The target is a predicted SPP1 family phage head-tail adaptor from Bacillota, or possibly one domain of it.

Target sequence: MLKSREEKTKELLTVTDTKIEVWGREEFKNELKETAYRDKSIKTIWAKVIPQTGKLQSQAADTKLSNVSHKILVRYGAGKDITQDMHFKVRGNRFDIKYILNPYYADEWLEIFCEEIIE

Starting minibinder: SEKKMVAIIMKIMDVGDNPKEEVKAVAKELVKEFGVEDEEEALKLAEELKELGPKAGLERFKEILKKYQ

All the structures were generated by a model, and every effect on binding was predicted from those structures, not measured.

## Candidate 1

Following lysine 3 to glutamate, in the binder's first helix, the complex was predicted to be about as stable as before. Lys3 had rested against the target's Glu6, whereas glutamate found no lasting partner, and binder Asp14 picked up target Arg75. The Lys3 contact seemed dispensable. The starting design remained the incumbent, our best so far.

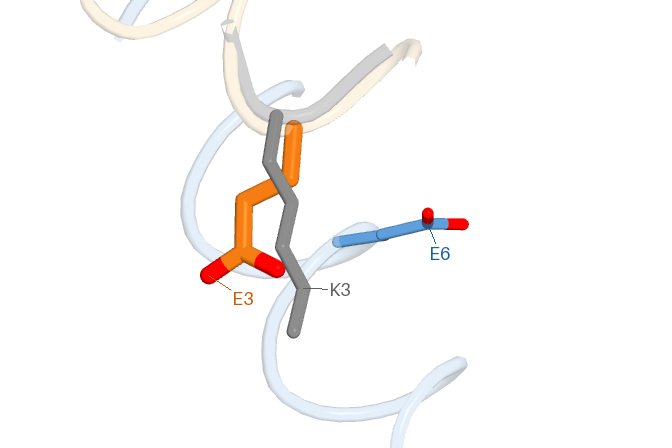
Lysine 3 to glutamate beside target Glu6, with the old side chain in gray, the new in orange and the target in blue. The close-ups each come from a single predicted structure, whose polar contacts are dashed; the text counts only contacts that most of the models share.

## Candidate 2

With leucine 52 to tryptophan and glycine 53 to leucine, predicted affinity fell relative to the incumbent. Both original residues, where the binder's third helix runs into a loop, had only grazed target Trp46. The variant could not be placed reliably on the target. Crowding was plausible, but neither mutation could be singled out.

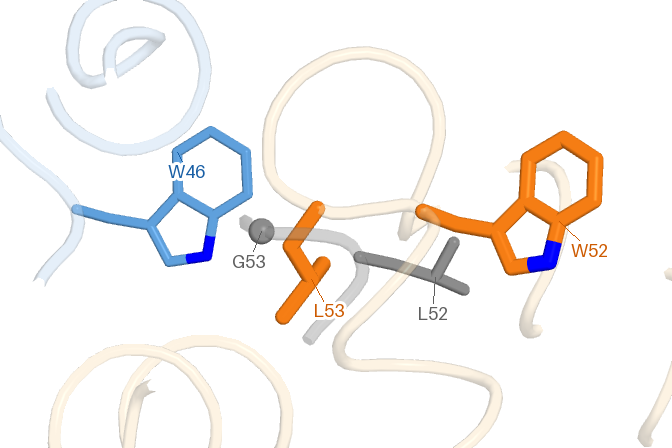
Leucine 52 to tryptophan and glycine 53 to leucine near target Trp46.

## Candidate 3

For aspartate 17 to asparagine, in a binder loop, computed affinity seemed unchanged. Aspartate had formed a salt bridge with target Lys43 while sitting near the like charge of target Asp81. Neutral asparagine still lay against Lys43 and hydrogen-bonded to Asp81. Losing both an attraction and a repulsion may have been an even trade.

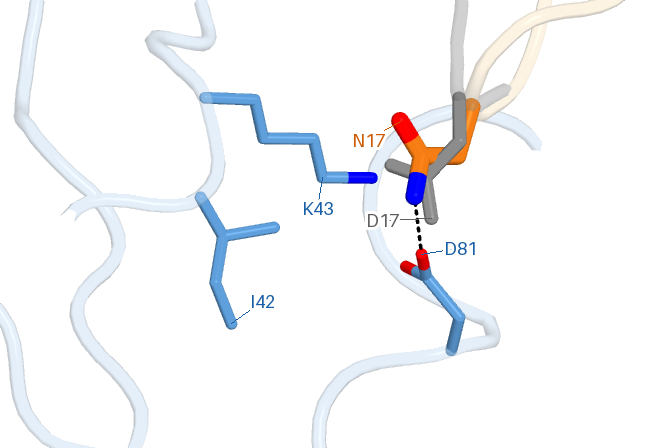
Aspartate 17 to asparagine with target Ile42, Lys43 and Asp81.

## Candidate 4

As for glycine 16 to valine with lysine 55 to glutamate, the binder was predicted to bind worse. Its loop residue Gly16 had brushed target Lys43, Gly77 and Ala78, and Lys55, in its fourth helix, had brushed target Leu13 and Thr14. No trustworthy arrangement emerged, so the contacts could not explain the loss.

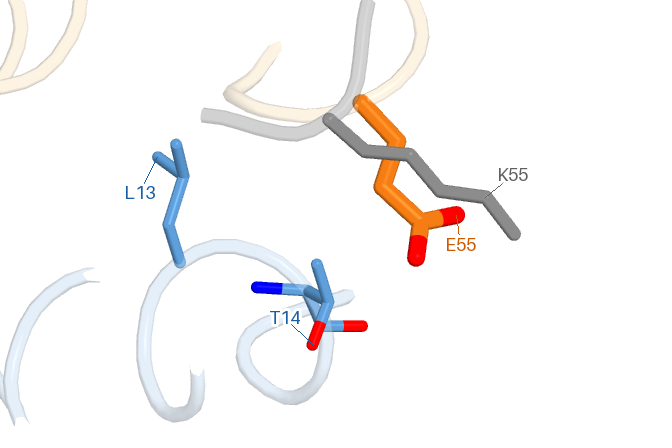
Lysine 55 to glutamate near target Leu13 and Thr14.

## Candidate 5

After glycine 16 to lysine and proline 54 to aspartate, the modelled complex was less stable. Binder Pro54, in the fourth helix, had nestled against target Leu13, Thr16 and Trp46, a largely nonpolar patch that would probably suit a charge poorly. But Gly16 had changed too, and the new binding geometry was uncertain.

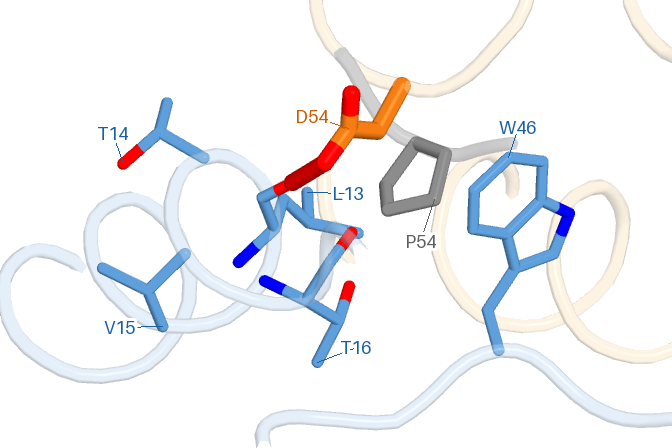
Proline 54 to aspartate among target Leu13, Thr16 and Trp46.

## Candidate 6

For glycine 53 to alanine, predicted affinity stayed level. The added methyl group turned a glancing contact with target Trp46 into packing. Binder Lys3 gained a salt bridge to target Glu6, and binder Met13 met target Thr16 and Arg75, while binder Asp17 lost both its salt bridge and its like-charged neighbour. A small side chain evidently fitted, without a net benefit.

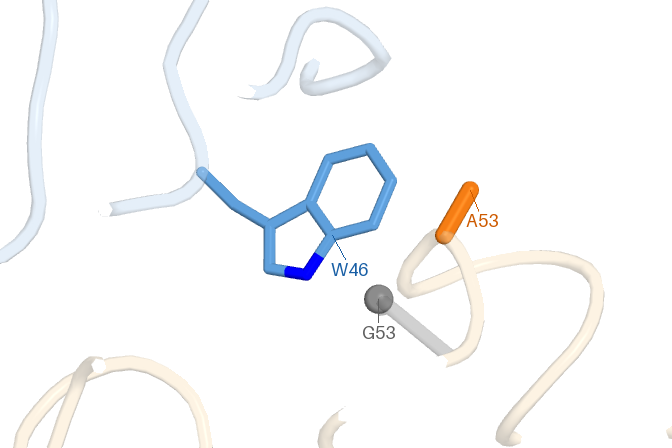
Glycine 53 to alanine beside target Trp46.

## Candidate 7

With aspartate 17 to tyrosine and glutamate 51 to aspartate, computed affinity appeared to match the incumbent's. Tyr17 made no persistent contact, while Asp51, in the third helix, preserved the salt bridge to target Lys19. Binder Asp14 lost its hydrogen bond to target Gly77, and binder Pro54 left target Thr16. Either acid, apparently, could reach Lys19.

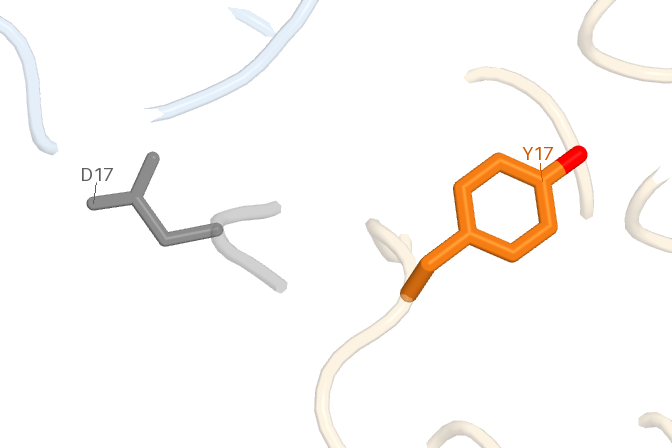
Aspartate 17 to tyrosine, with the old binder laid onto the new pose and no target residue near enough to draw.

## Candidate 8

As for glutamate 51 to tryptophan with glycine 53 to leucine, the binder ended up with weaker predicted binding. The pair removed the acid facing target Lys19 and added bulk beside target Trp46. Either could have hurt, and the model offered no dependable pose to tell them apart.

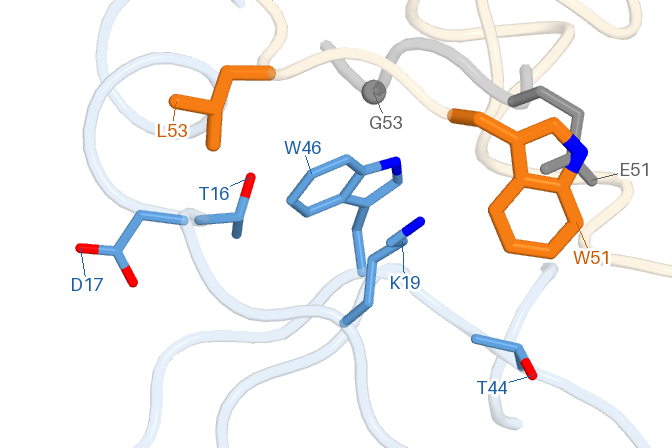
Glutamate 51 to tryptophan and glycine 53 to leucine near target Lys19, Thr44 and Trp46.

## Candidate 9

Following methionine 13 to leucine and aspartate 14 to glutamate, both in the first helix, the complex was predicted to be less stable. Met13 had lightly touched target Leu13, Arg75 and Ala78, while Asp14 had hydrogen-bonded to the backbone of target Gly77 and Ala78. A longer acid might have upset that geometry, but the variant's placement was unreliable and the cause unresolved.

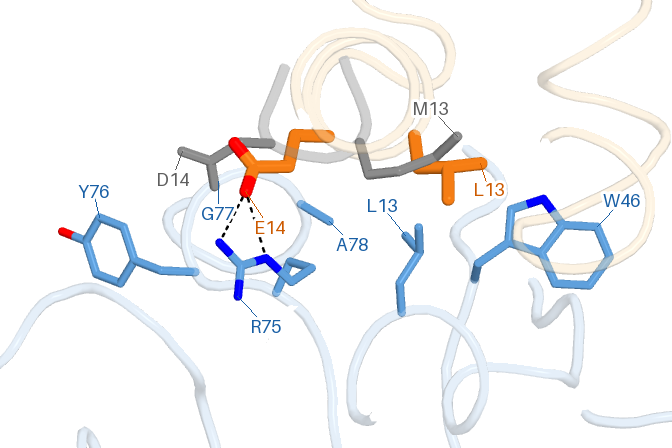
Methionine 13 to leucine and aspartate 14 to glutamate near target Leu13, Arg75, Gly77 and Ala78.

## Candidate 10

For leucine 52 to phenylalanine, predicted affinity dropped. Leucine had scarcely reached target Trp46, and the variant found no convincing pose. As tryptophan had also featured in a loss here, an aromatic ring might disturb the binder's own packing.

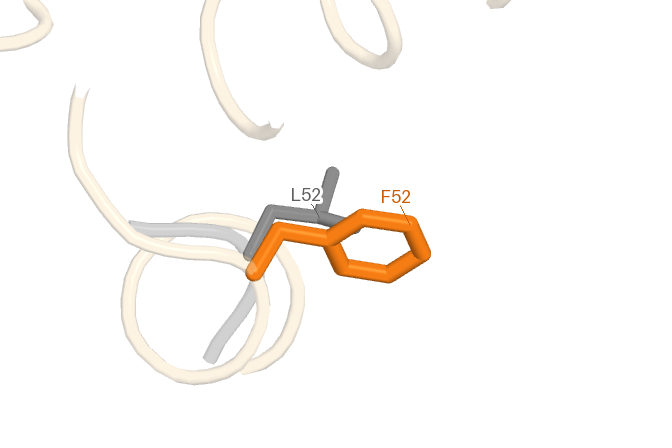
Leucine 52 to phenylalanine, with no target residue near enough to draw.

## Candidate 11

With lysine 50 to phenylalanine, in the third helix, computed affinity was far higher. Lys50 had offered a hydrogen bond from its backbone to target Trp46. Phenylalanine kept that bond and laid its ring against Thr44 and Trp46, on a target strand. Binder Asp17 exchanged its charged neighbours for a hydrogen bond to the Thr44 backbone, and binder Asp14 lost its bond to target Gly77. Burying a flat, nonpolar ring against this surface likely drove the gain. This became the incumbent.

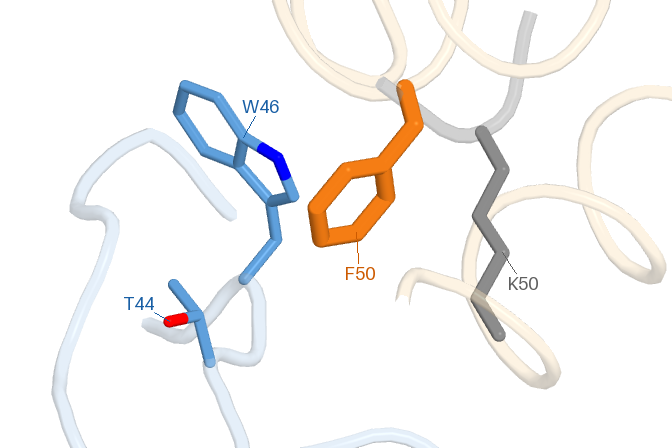
Lysine 50 to phenylalanine against target Thr44 and Trp46.

## Candidate 12

As for methionine 10 to leucine with asparagine 18 to glycine, the binder was predicted to bind better. In the first helix, Leu10 retained methionine's contact with target Arg75 but leaned on target Leu12 in place of Leu13. In the loop, Gly18 gave up most of asparagine's contact with target Lys43, and elsewhere binder Met13 left target Trp46. A snugger hydrophobic fit or a freer loop might have helped. Both mutations were carried forward.

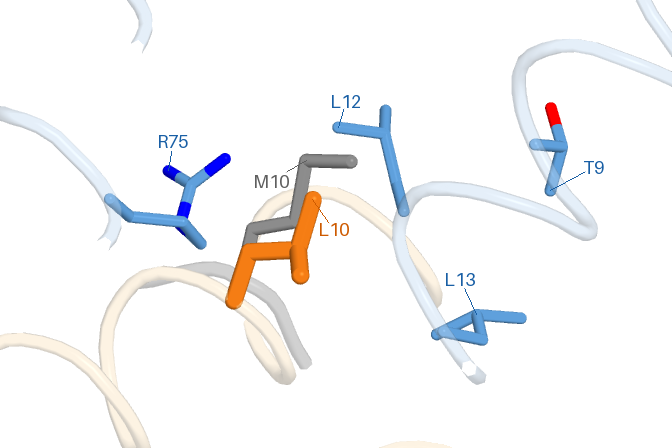
Methionine 10 to leucine among target Thr9, Leu12, Leu13 and Arg75.

## Candidate 13

After isoleucine 64 to valine, the modelled complex was about equally stable. Neither side chain, in the binder's fourth helix, made sustained contact with the target, which probably explained the indifference. Isoleucine stayed.

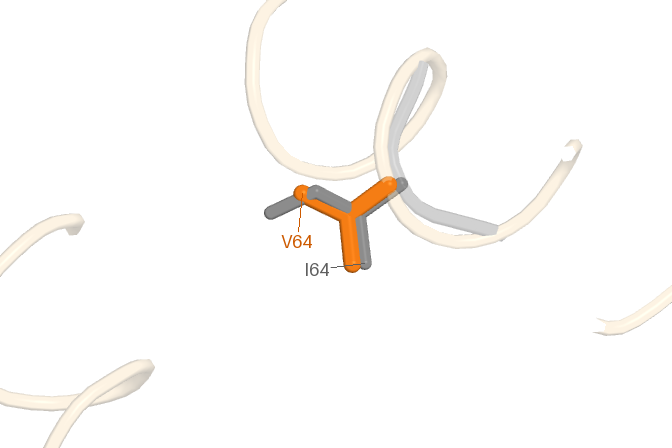
Isoleucine 64 to valine, with no target residue within drawing range.

## Candidate 14

For valine 6 to threonine, in the first helix, predicted affinity held level. Valine had sat against target Thr9, and the similarly shaped threonine sat against target Leu13. The position seemed to tolerate a hydroxyl without profiting from it, and valine stayed.

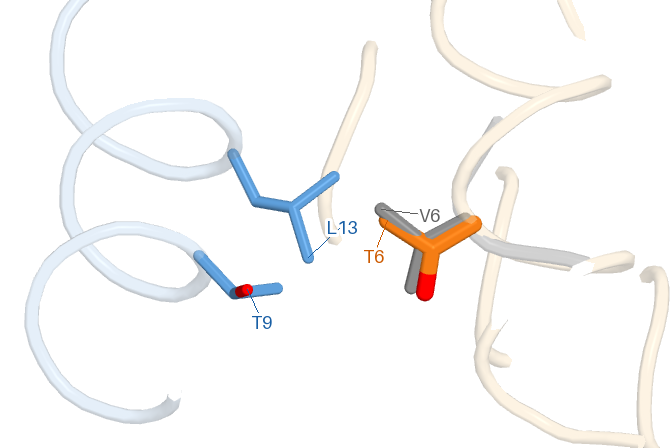
Valine 6 to threonine near target Thr9 and Leu13.

## Candidate 15

With aspartate 17 to glutamine and valine 23 to leucine, computed affinity appeared higher than the incumbent's. Asp17 had hydrogen-bonded to the backbone of target Thr44, and Gln17 now paired with it backbone to backbone. Binder Pro19 settled against target Lys43, and binder Phe50 added target Ile45. Position 23, in the second helix, stayed clear of the target. The loop may have seated better along the strand, though neither mutation could claim that alone. Both were kept.

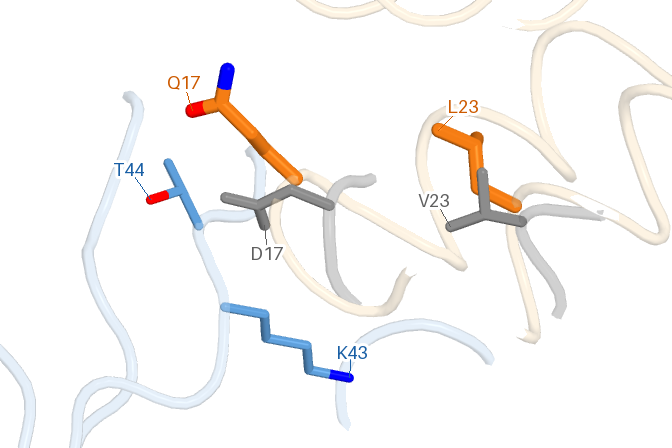
Aspartate 17 to glutamine and valine 23 to leucine, shown with target Lys43 and Thr44.

## Candidate 16

As for glycine 16 to arginine with glutamate 51 to alanine, predicted binding ended up far worse. Gly16 had skimmed target Thr44 and Ile45, whereas arginine found no stable partner, and Ala51 could not bridge to target Lys19. The binder also lost its contacts from Gln17 to Thr44, Pro19 to Lys43 and Phe50 to Ile45. New packing of its Leu10 on target Leu13 and its Met13 on target Trp46 did not compensate. A displaced loop, the missing charge, or both could have been responsible.

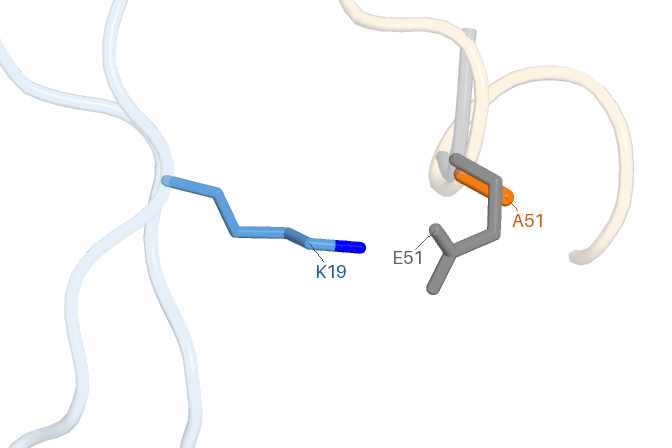
Glutamate 51 to alanine opposite target Lys19.

## Candidate 17

Following phenylalanine 50 to arginine, the complex was predicted to be much less stable. The ring had lain against target Lys19, Thr44, Ile45 and Trp46, whereas arginine merely grazed Trp46 and lacked the backbone hydrogen bond. Binder Gln17 and Pro19 lost their hold on the strand, and binder Asp14 traded packing on target Gly77 for a hydrogen bond. Like the original lysine, a flexible, positive side chain seemed a poor substitute for the ring.

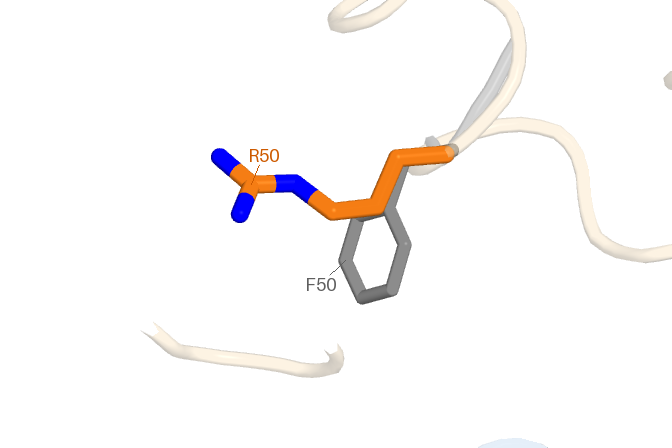
Phenylalanine 50 to arginine, with the old binder laid onto the new pose and no target residue near enough to draw.

## Candidate 18

For aspartate 14 to tyrosine, predicted affinity fell sharply. Aspartate had formed a salt bridge with target Arg75 and fitted against target Gly77. The variant had no reliable pose, but tyrosine removed the charge and added bulk. Since the earlier glutamate variant had also lost ground, albeit with another mutation, size may have mattered as well as charge.

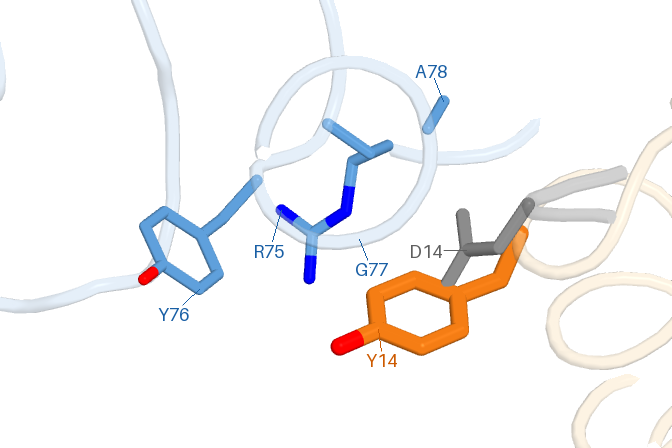
Aspartate 14 to tyrosine near target Arg75, Tyr76, Gly77 and Ala78.

## What the target wants

The best design was candidate 15: SEKKMVAIILKIMDVGQGPKEELKAVAKELVKEFGVEDEEEALKLAEELFELGPKAGLERFKEILKKYQ

It combined lysine 50 to phenylalanine, methionine 10 to leucine, asparagine 18 to glycine, aspartate 17 to glutamine and valine 23 to leucine. Its interface was modelled with confidence, and its predicted binding was far better than at the start.

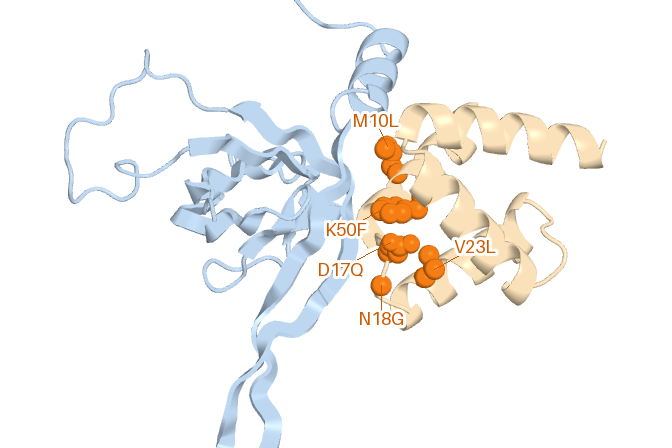
The final complex, with the target in pale blue, the binder in pale orange and the side chains that differ from the start as orange spheres.

Above all, the predictions favored an aromatic ring at binder position 50, covering target Lys19, Thr44, Ile45 and Trp46. They also favored a short acid at 14 facing target Arg75 and, less conclusively, an acid at 51 facing target Lys19.

In the preferred design, the binder's nonpolar Val6, Leu10 and Pro54 covered the target helix at Thr9, Leu12 and Leu13, and Lys55 made a backbone hydrogen bond with Leu13. The binder's loop followed the target strand at Lys43 and Thr44 through Pro19 and the backbone of Gln17, with no need for a charge at 17.

The predictions argued against a positive side chain at 50 and aromatic rings at 14 or 52. They also suggested keeping glycine at 16, a small residue at 53 and proline at 54, although the losses at those positions all came from paired mutations.